Client: My target is a DUF2203 domain-containing protein from an Omnitrophica bacterium, possibly just one domain of it.

Target: MNQLKTFTVEEANRLIPKLTEKVTEIQRLQQEILTKEVEIDALELVSAKGREKKPPRELAEEIEVYQECVDRYDSLIDEIYKMGCFLKDAEAGLVDFYAVYQGRVVYFCWKLGEERVGFWHEVGRGYAYREPLLQEGEKESSG

Starting antibody Fv: VH: EVQLVESGGGLVQPGKSLKLSCEASGFTFRLASMHWVRQAPGRGLESVAYIRLSKTDIKYADAVKGRFTVSRDNAKNLLFLQMNILKSEDTAMYYCARIFGFEDYWGQGTMVTVSS VL: DIQMTQSPSSLPASLGDRVTINCQASQDIDLKLNWYQQKPGKAPKLLIYYANPLYDGVPSRFSGSGSGRDSSFTISSLESEDIGSYYCQQSYSPPYTFGPGTKLEIK

Predicted starting complex, target first:
Amino acid sequence: MNQLKTFTVEEANRLIPKLTEKVTEIQRLQQEILTKEVEIDALELVSAKGREKKPPRELAEEIEVYQECVDRYDSLIDEIYKMGCFLKDAEAGLVDFYAVYQGRVVYFCWKLGEERVGFWHEVGRGYAYREPLLQEGEKESSG
Amino acid sequence: EVQLVESGGGLVQPGKSLKLSCEASGFTFRLASMHWVRQAPGRGLESVAYIRLSKTDIKYADAVKGRFTVSRDNAKNLLFLQMNILKSEDTAMYYCARIFGFEDYWGQGTMVTVSS
Amino acid sequence: DIQMTQSPSSLPASLGDRVTINCQASQDIDLKLNWYQQKPGKAPKLLIYYANPLYDGVPSRFSGSGSGRDSSFTISSLESEDIGSYYCQQSYSPPYTFGPGTKLEIK
Repeated sequence: MNQLKTFTVEEANRLIPKLTEKVTEIQRLQQEILTKEVEIDALELVSAKGREKKPPRELAEEIEVYQECVDRYDSLIDEIYKMGCFLKDAEAGLVDFYAVYQGRVVYFCWKLGEERVGFWHEVGRGYAYREPLLQEGEKESSG
Repeated sequence: EVQLVESGGGLVQPGKSLKLSCEASGFTFRLASMHWVRQAPGRGLESVAYIRLSKTDIKYADAVKGRFTVSRDNAKNLLFLQMNILKSEDTAMYYCARIFGFEDYWGQGTMVTVSS
Repeated sequence: DIQMTQSPSSLPASLGDRVTINCQASQDIDLKLNWYQQKPGKAPKLLIYYANPLYDGVPSRFSGSGSGRDSSFTISSLESEDIGSYYCQQSYSPPYTFGPGTKLEIK
């Protein structure tokens, strides 16, 4: 009835360069957002105590940059979802893909820094439960 | 372990004010957009307020605009809801929540009863 | 605000049934839709986010589909622990509005 977008290992691997770029930038933006939040809080505190003397233009400019960072961050996450991938942990860089493996629907699991998709885990479980993908030829080679 | 703990609920007369607090732990609160969601007894869930940034990007449900104010103290990991000019229809369990894809965290709620 | 509707409002079903709940938004929300389960006296629990991925710990008998204005939620084989209320919620534009809910009961 429902049709899930599922990936082969090859389809998922073709996305890894783009995912690497996006997740790396997401992590960079997280750090920039934290830095800007501290700067804005400091400027707001000074402005409230001065009640006027500090230029509101400087505060407004910093808020605008902060909002641009947040918008870029959200846009990158949305782009990953639109690729059919599921960002599961931005800080750790974890991305899951729906896949069919050994006759059932699972997640293929990729972490930022891994060259290819090499792991899977059950739908409803996470990264800590992931298992290596087995190649069909390896089973047959022992014969 | 992520925790969201609401406080400040109680019985209050119509027209009075009440301030709710939510203490967050176990995630990077200052990066997190946060929500207040309420549920009247026997009724469905209703979004009340949203705050992404400490001073900007704040949204309210129409029913509470001009009466409720959401705010946050990122240094203390606190989210607030100042509720003014309370009405009987504001009677509800109030939940503090993080709602952002894979980050979905809810408190157990604090009950607000507005009754004369 | 984006208005959300949900059907049916009440859904009696037997164990083992395939159950489907429909949700509509007043505008295109792309894939930005959540499904929640709520047990009496408890906070809501996320089952599905972004229209179809299952939240961690959610059994595979749950599924979601749809995009744009129309979405659906399915339990492939109803179990007794699935009794409760179900809500869709748009996550496209704050405030993230909920559907009115569907009460799922065992008949």

How does the antibody sit?

Consultant: Every structure and outcome here is computed, not measured. Numbering is sequential along each chain, and residues without a VH or VL label are the target's. VH lies against helices, with VH R52 forming a salt bridge to D74, while VH F102 reaches the strand at L87 and K88. VL K32 pairs with D78, and CDR-L2 covers Y81, F86 and Y98.

Client: What does the first round, VH L31->R + VL L54->F, do?

Consultant: It is predicted to be very harmful, leaving no reliable pose. In CDR-H1, VH L31 rests on Q30, I33 and L34, a largely greasy patch that may disfavor a charge. VL L54 in CDR-L2 leans on V123, where a ring might crowd. Either could be responsible.

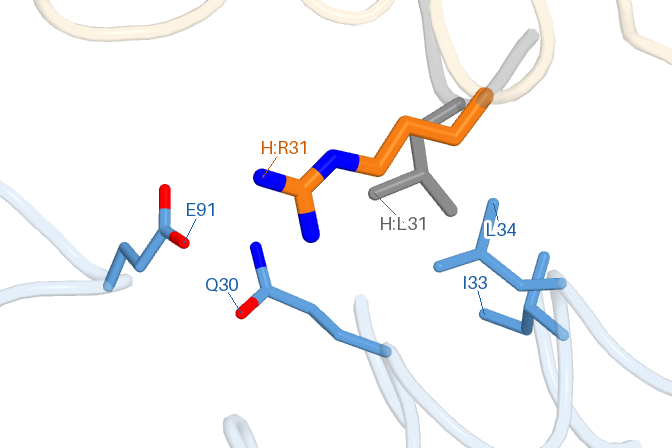
VH L31->R is laid onto the earlier pose near Q30, I33 and L34, with the old side chain gray, the new orange and target residues blue. The close-ups each come from a single predicted structure, whose polar contacts are dashed; a bond that most other predictions lack is treated as absent in the text.

Client: And VL Y49->E + VL N52->G?

Consultant: Expect them to hurt. Framework residue VL Y49 skims Y81, F86, L87 and K88, whereas glutamate only brushes Y81. The glycine gives up light contact with L4, F86 and Y98, and VL Y50 loses its hydrogen bond to D78. This aromatic surface probably prefers fuller cover.

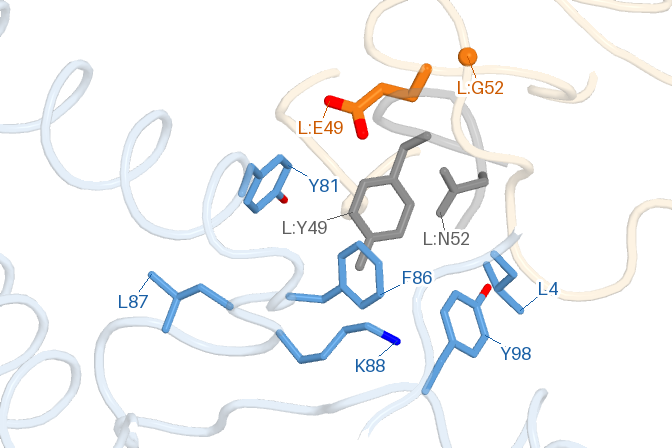
VL Y49->E + VL N52->G appear with target L4, Y81, F86 and Y98.

Client: What about VH T56->P + VL N52->M?

Consultant: That pair is predicted to be harmless but no gain, so the start remains the incumbent. Proline drops CDR-H2's hydrogen bond to Q67, while methionine settles on L4 and bonds to Y98 through its backbone. The effects may cancel.

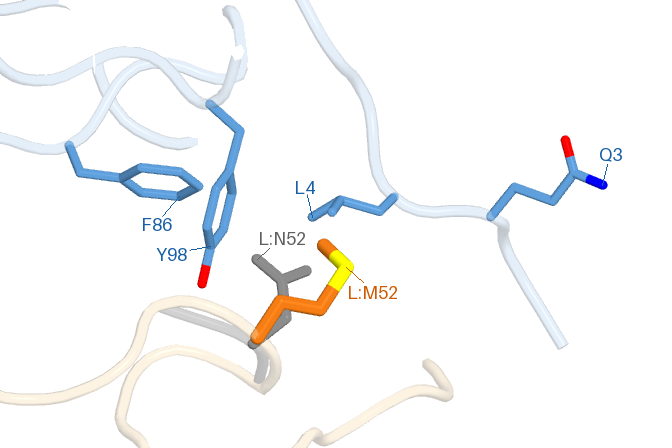
VL N52->M is shown beside target L4, F86 and Y98.

Client: How does VH L53->P + VH T56->D fare?

Consultant: It is expected to hurt badly, and the binder's placement becomes uncertain. The originals touch Y66 and hydrogen-bond to Q67, respectively. Proline could distort CDR-H2, or aspartate could sit poorly by an acidic helix.

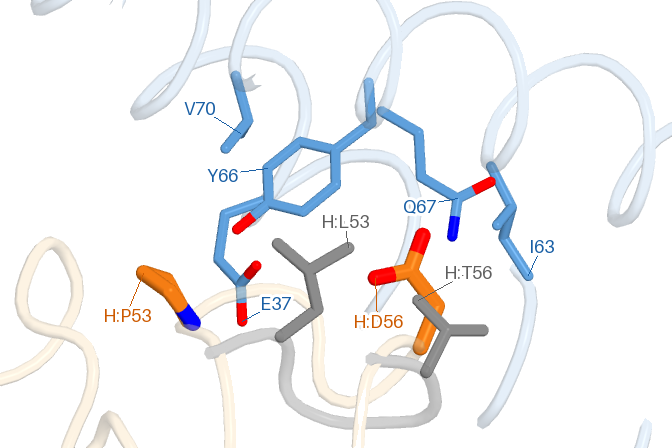
VH L53->P + VH T56->D are overlaid on the earlier pose near target Y66 and Q67.

Client: And VL K32->I + VL Y50->I?

Consultant: These are predicted to be very harmful, with no trustworthy complex. Both originals make polar contacts with D78, and VL Y50 also lies against Y81. Isoleucine offers neither a polar group nor a flat ring, which may matter here.

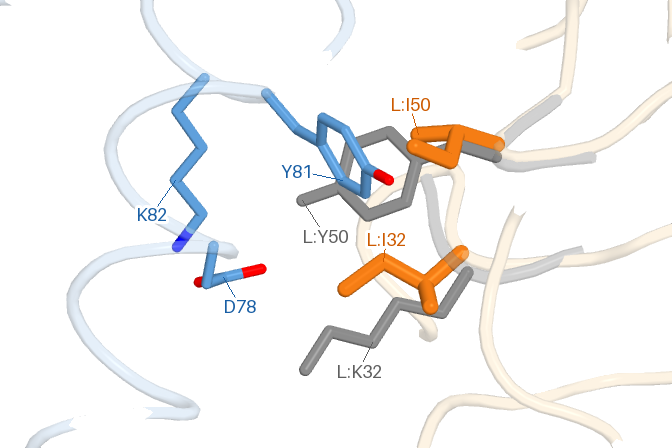
VL K32->I + VL Y50->I are placed on the earlier pose by target D78, Y81 and K82.

Client: What happens with VH R30->Y + VL N52->F?

Consultant: The replacements are expected to hurt. Tyrosine keeps arginine's contact with L34, and phenylalanine spreads over N2, Q3 and L4, but VH L31 slips off L34. Added contact near the target's N-terminus apparently does not compensate.

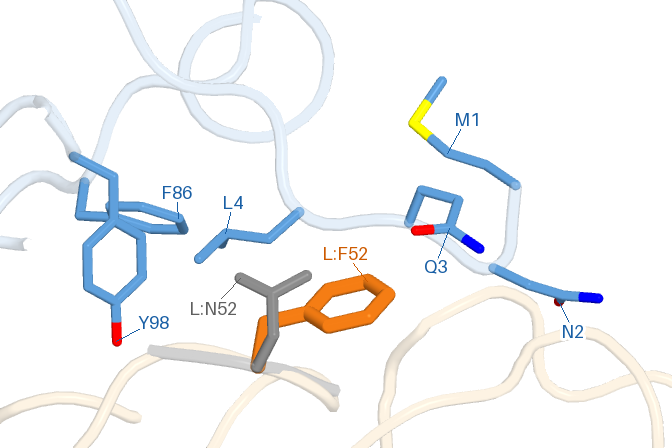
VL N52->F is drawn with target N2, Q3 and L4.

Client: And VH T28->A + VH R30->F?

Consultant: This is predicted to be harmful. Neither residue at VH 28 touches the target consistently. The ring at VH 30 meets L34, and again VH L31 loses it. I suspect aromatics disturb their neighbor, or that the positive charge is missed near E37.

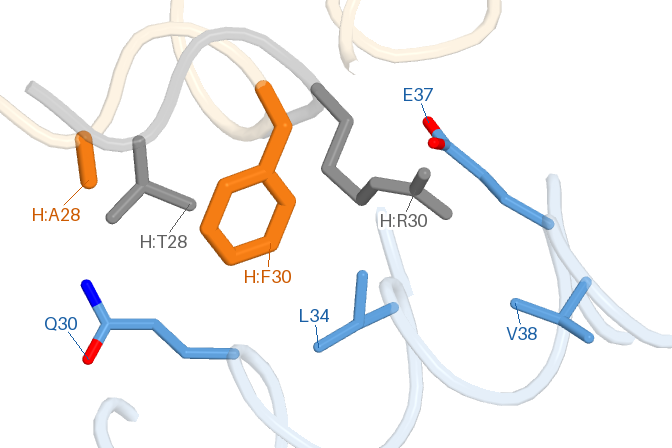
VH T28->A + VH R30->F appear near target L34 and E37.

Client: What of VL K32->E + VL Y49->H?

Consultant: Expect them to hurt severely; no dependable pose emerges. Glutamate puts a negative charge where lysine pairs with D78, so repulsion is plausible. Histidine also brings a smaller, more polar ring toward Y81 and F86.

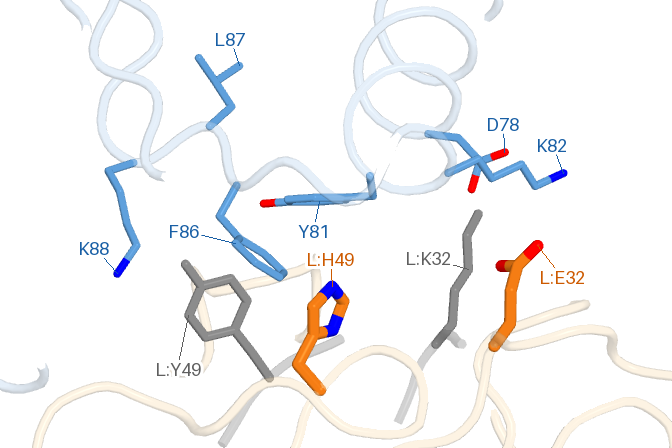
VL K32->E + VL Y49->H are shown with target D78, Y81 and F86.

Client: How about VH F102->Y + VL K32->F?

Consultant: This round is predicted to be helpful and becomes the incumbent. In CDR-H3, tyrosine retains L87 and K88, trades D89 for Y81 and F86, and hydrogen-bonds to L87's backbone. In CDR-L1, phenylalanine exchanges the salt bridge for packing on Y81 and K82. The pose shifts, and VH R52 now pairs with D78. Enclosing Y81 with rings may explain the gain, though neither replacement is isolated.

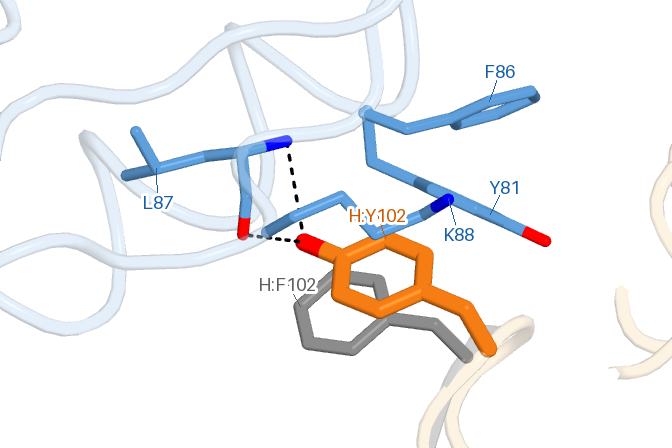
VH F102->Y is shown by target Y81, F86, L87 and K88, with the old binder laid onto the new pose.

Client: And VH L53->R + VH Y102->V?

Consultant: They are predicted to be very harmful, and the docking turns unreliable. VH L53 now rests on V70 and D74, where arginine may be too bulky. Valine lacks the reach and hydroxyl that tyrosine brings to the L87 strand.

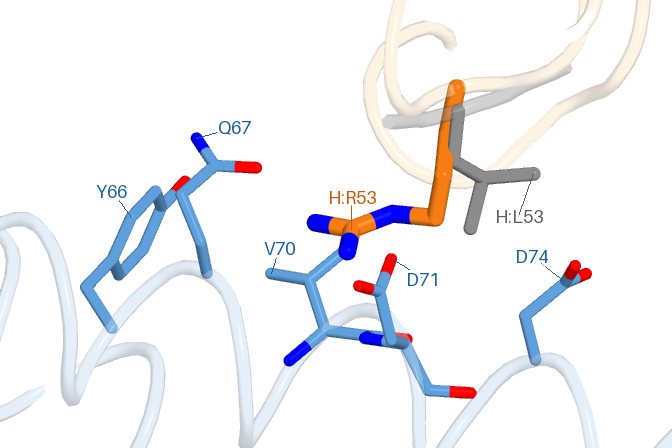
VH L53->R is superimposed on the earlier pose near target V70 and D74.

Client: What does VH Y102->F + VL Y50->E do?

Consultant: It is expected to hurt greatly, yielding no convincing arrangement. Phenylalanine removes a hydroxyl but already works in the starting design. Suspicion therefore leans toward glutamate, which replaces a ring lying on Y81, G84 and F86 with a charge.

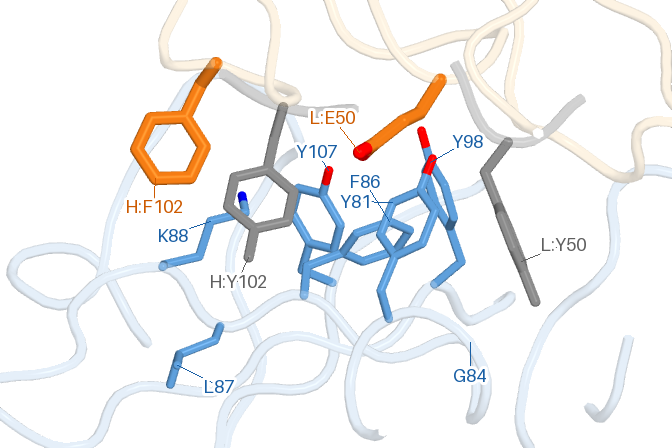
VH Y102->F + VL Y50->E appear with target Y81, G84, F86 and L87.

Client: And VL Y49->F + VL P53->A?

Consultant: These are expected to help, and they carry forward. VL F49 gives up a hydrogen bond to Y107 but adds Y81 to its F86 contact. Alanine touches F86 and Y98 as proline does, while VL L54 regains a backbone bond to Y98. CDR-L2 may simply seat better.

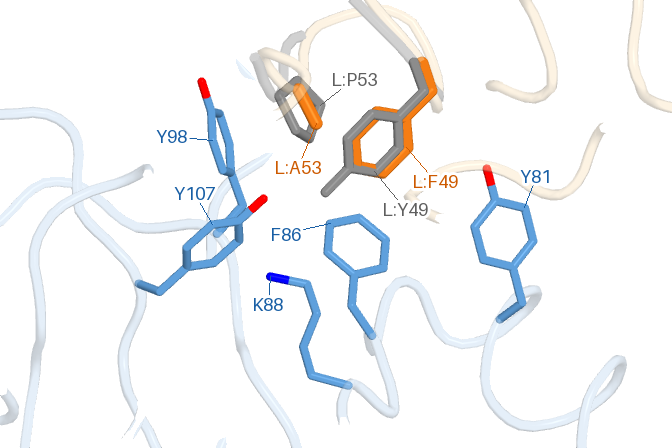
VL Y49->F + VL P53->A are drawn with target Y81, F86, Y98 and Y107.

Client: What about VL F32->Y + VL Y50->L?

Consultant: The pair is predicted to be very harmful, with no credible pose. VL 32 gains a hydroxyl beside Y81 and K82. Leucine removes the ring on Y81 and F86 and cannot supply tyrosine's side-chain bond to G84's backbone. Every replacement of VL Y50 so far accompanies a collapse, suggesting it matters, though none comes alone.

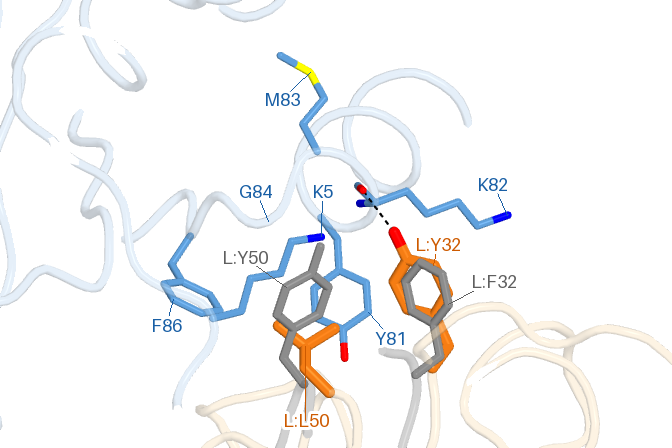
VL F32->Y + VL Y50->L are shown near target Y81, K82, G84 and F86.

Client: And VH A32->K + VH L53->A?

Consultant: Predicted to be helpful, this becomes the incumbent. Neither residue at VH 32 makes lasting contact, so its role is unexplained. Leucine covers V70, Y73 and D74, whereas alanine only grazes V70. Yet VH L31 gains V70, and VH R52 gains hydrogen bonds to S75 and D71's backbone. Less bulk may let the loops approach the helix.

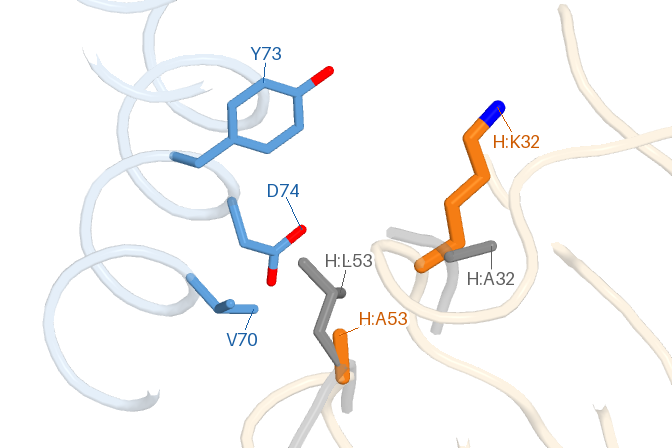
VH A32->K + VH L53->A appear with target V70, Y73 and D74.

Client: How does VH R30->K + VL D56->E fare?

Consultant: It is predicted to be harmless, without improving on the incumbent, which stays. Lysine preserves the salt bridge to E37. Glutamate loses aspartate's bond to G124's backbone and only brushes that loop, suggesting the bond is dispensable.

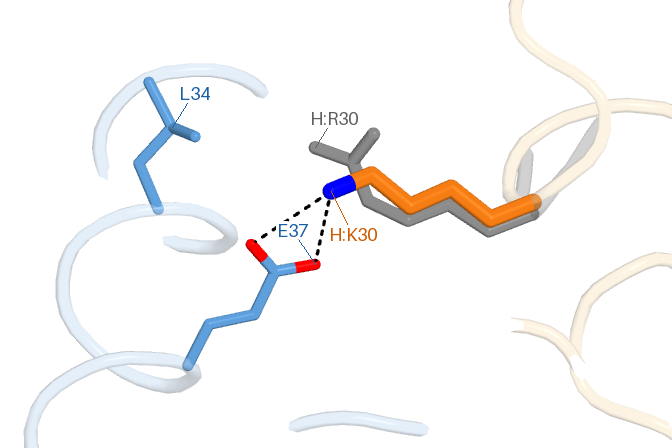
VH R30->K is drawn beside target L34 and E37.

Client: And VH Y102->P + VL L31->F?

Consultant: They are expected to hurt. Proline keeps only K88, surrendering Y81, F86 and L87, while phenylalanine touches K5 as leucine does. VL Y50 also loses its bond to G84. The missing CDR-H3 ring is the likelier cause.

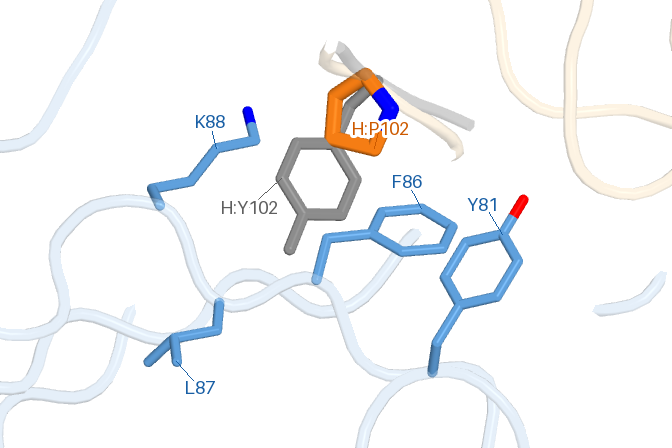
VH Y102->P is shown with target Y81, F86, L87 and K88.

Client: Which design is best overall?

Consultant: The one carrying VH A32->K + VH L53->A + VH F102->Y + VL K32->F + VL Y49->F + VL P53->A. It is predicted to be far better than the start, with a confidently modelled interface.

Final sequence: VH: EVQLVESGGGLVQPGKSLKLSCEASGFTFRLKSMHWVRQAPGRGLESVAYIRASKTDIKYADAVKGRFTVSRDNAKNLLFLQMNILKSEDTAMYYCARIFGYEDYWGQGTMVTVSS VL: DIQMTQSPSSLPASLGDRVTINCQASQDIDLFLNWYQQKPGKAPKLLIFYANALYDGVPSRFSGSGSGRDSSFTISSLESEDIGSYYCQQSYSPPYTFGPGTKLEIK

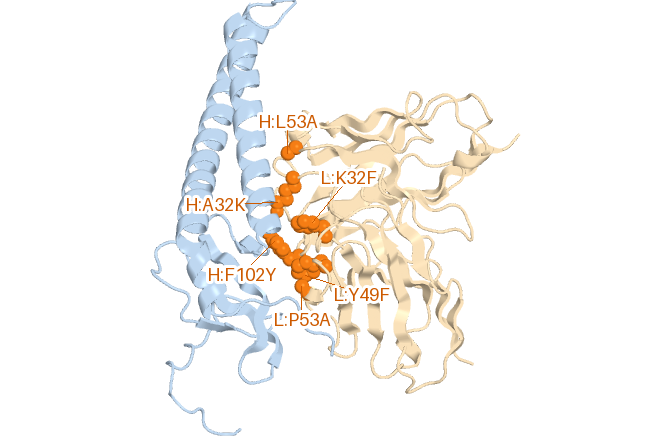
The final complex has the target pale blue, the binder pale orange and side chains that differ from the start as orange spheres.

Client: So what does this target want?

Consultant: The predictions favor aromatics around Y81 and F86: phenylalanine at VH 100, VL 32 and VL 49, and tyrosine at VH 102 and VL 50, where it can also bond to the target's backbone. Acidic helices suit positive side chains, with VH R52 facing D71 and D74, and arginine or lysine at VH 30 facing E37. Leucine at VH 31 covers a hydrophobic patch, and alanine suffices at position 53 of both chains.

They disfavor acids at VL 32, VL 49 and VL 50, rings at VH 30, and removing the ring at VH 102 or VL 50. Because replacements come in pairs, each single-position preference remains an inference.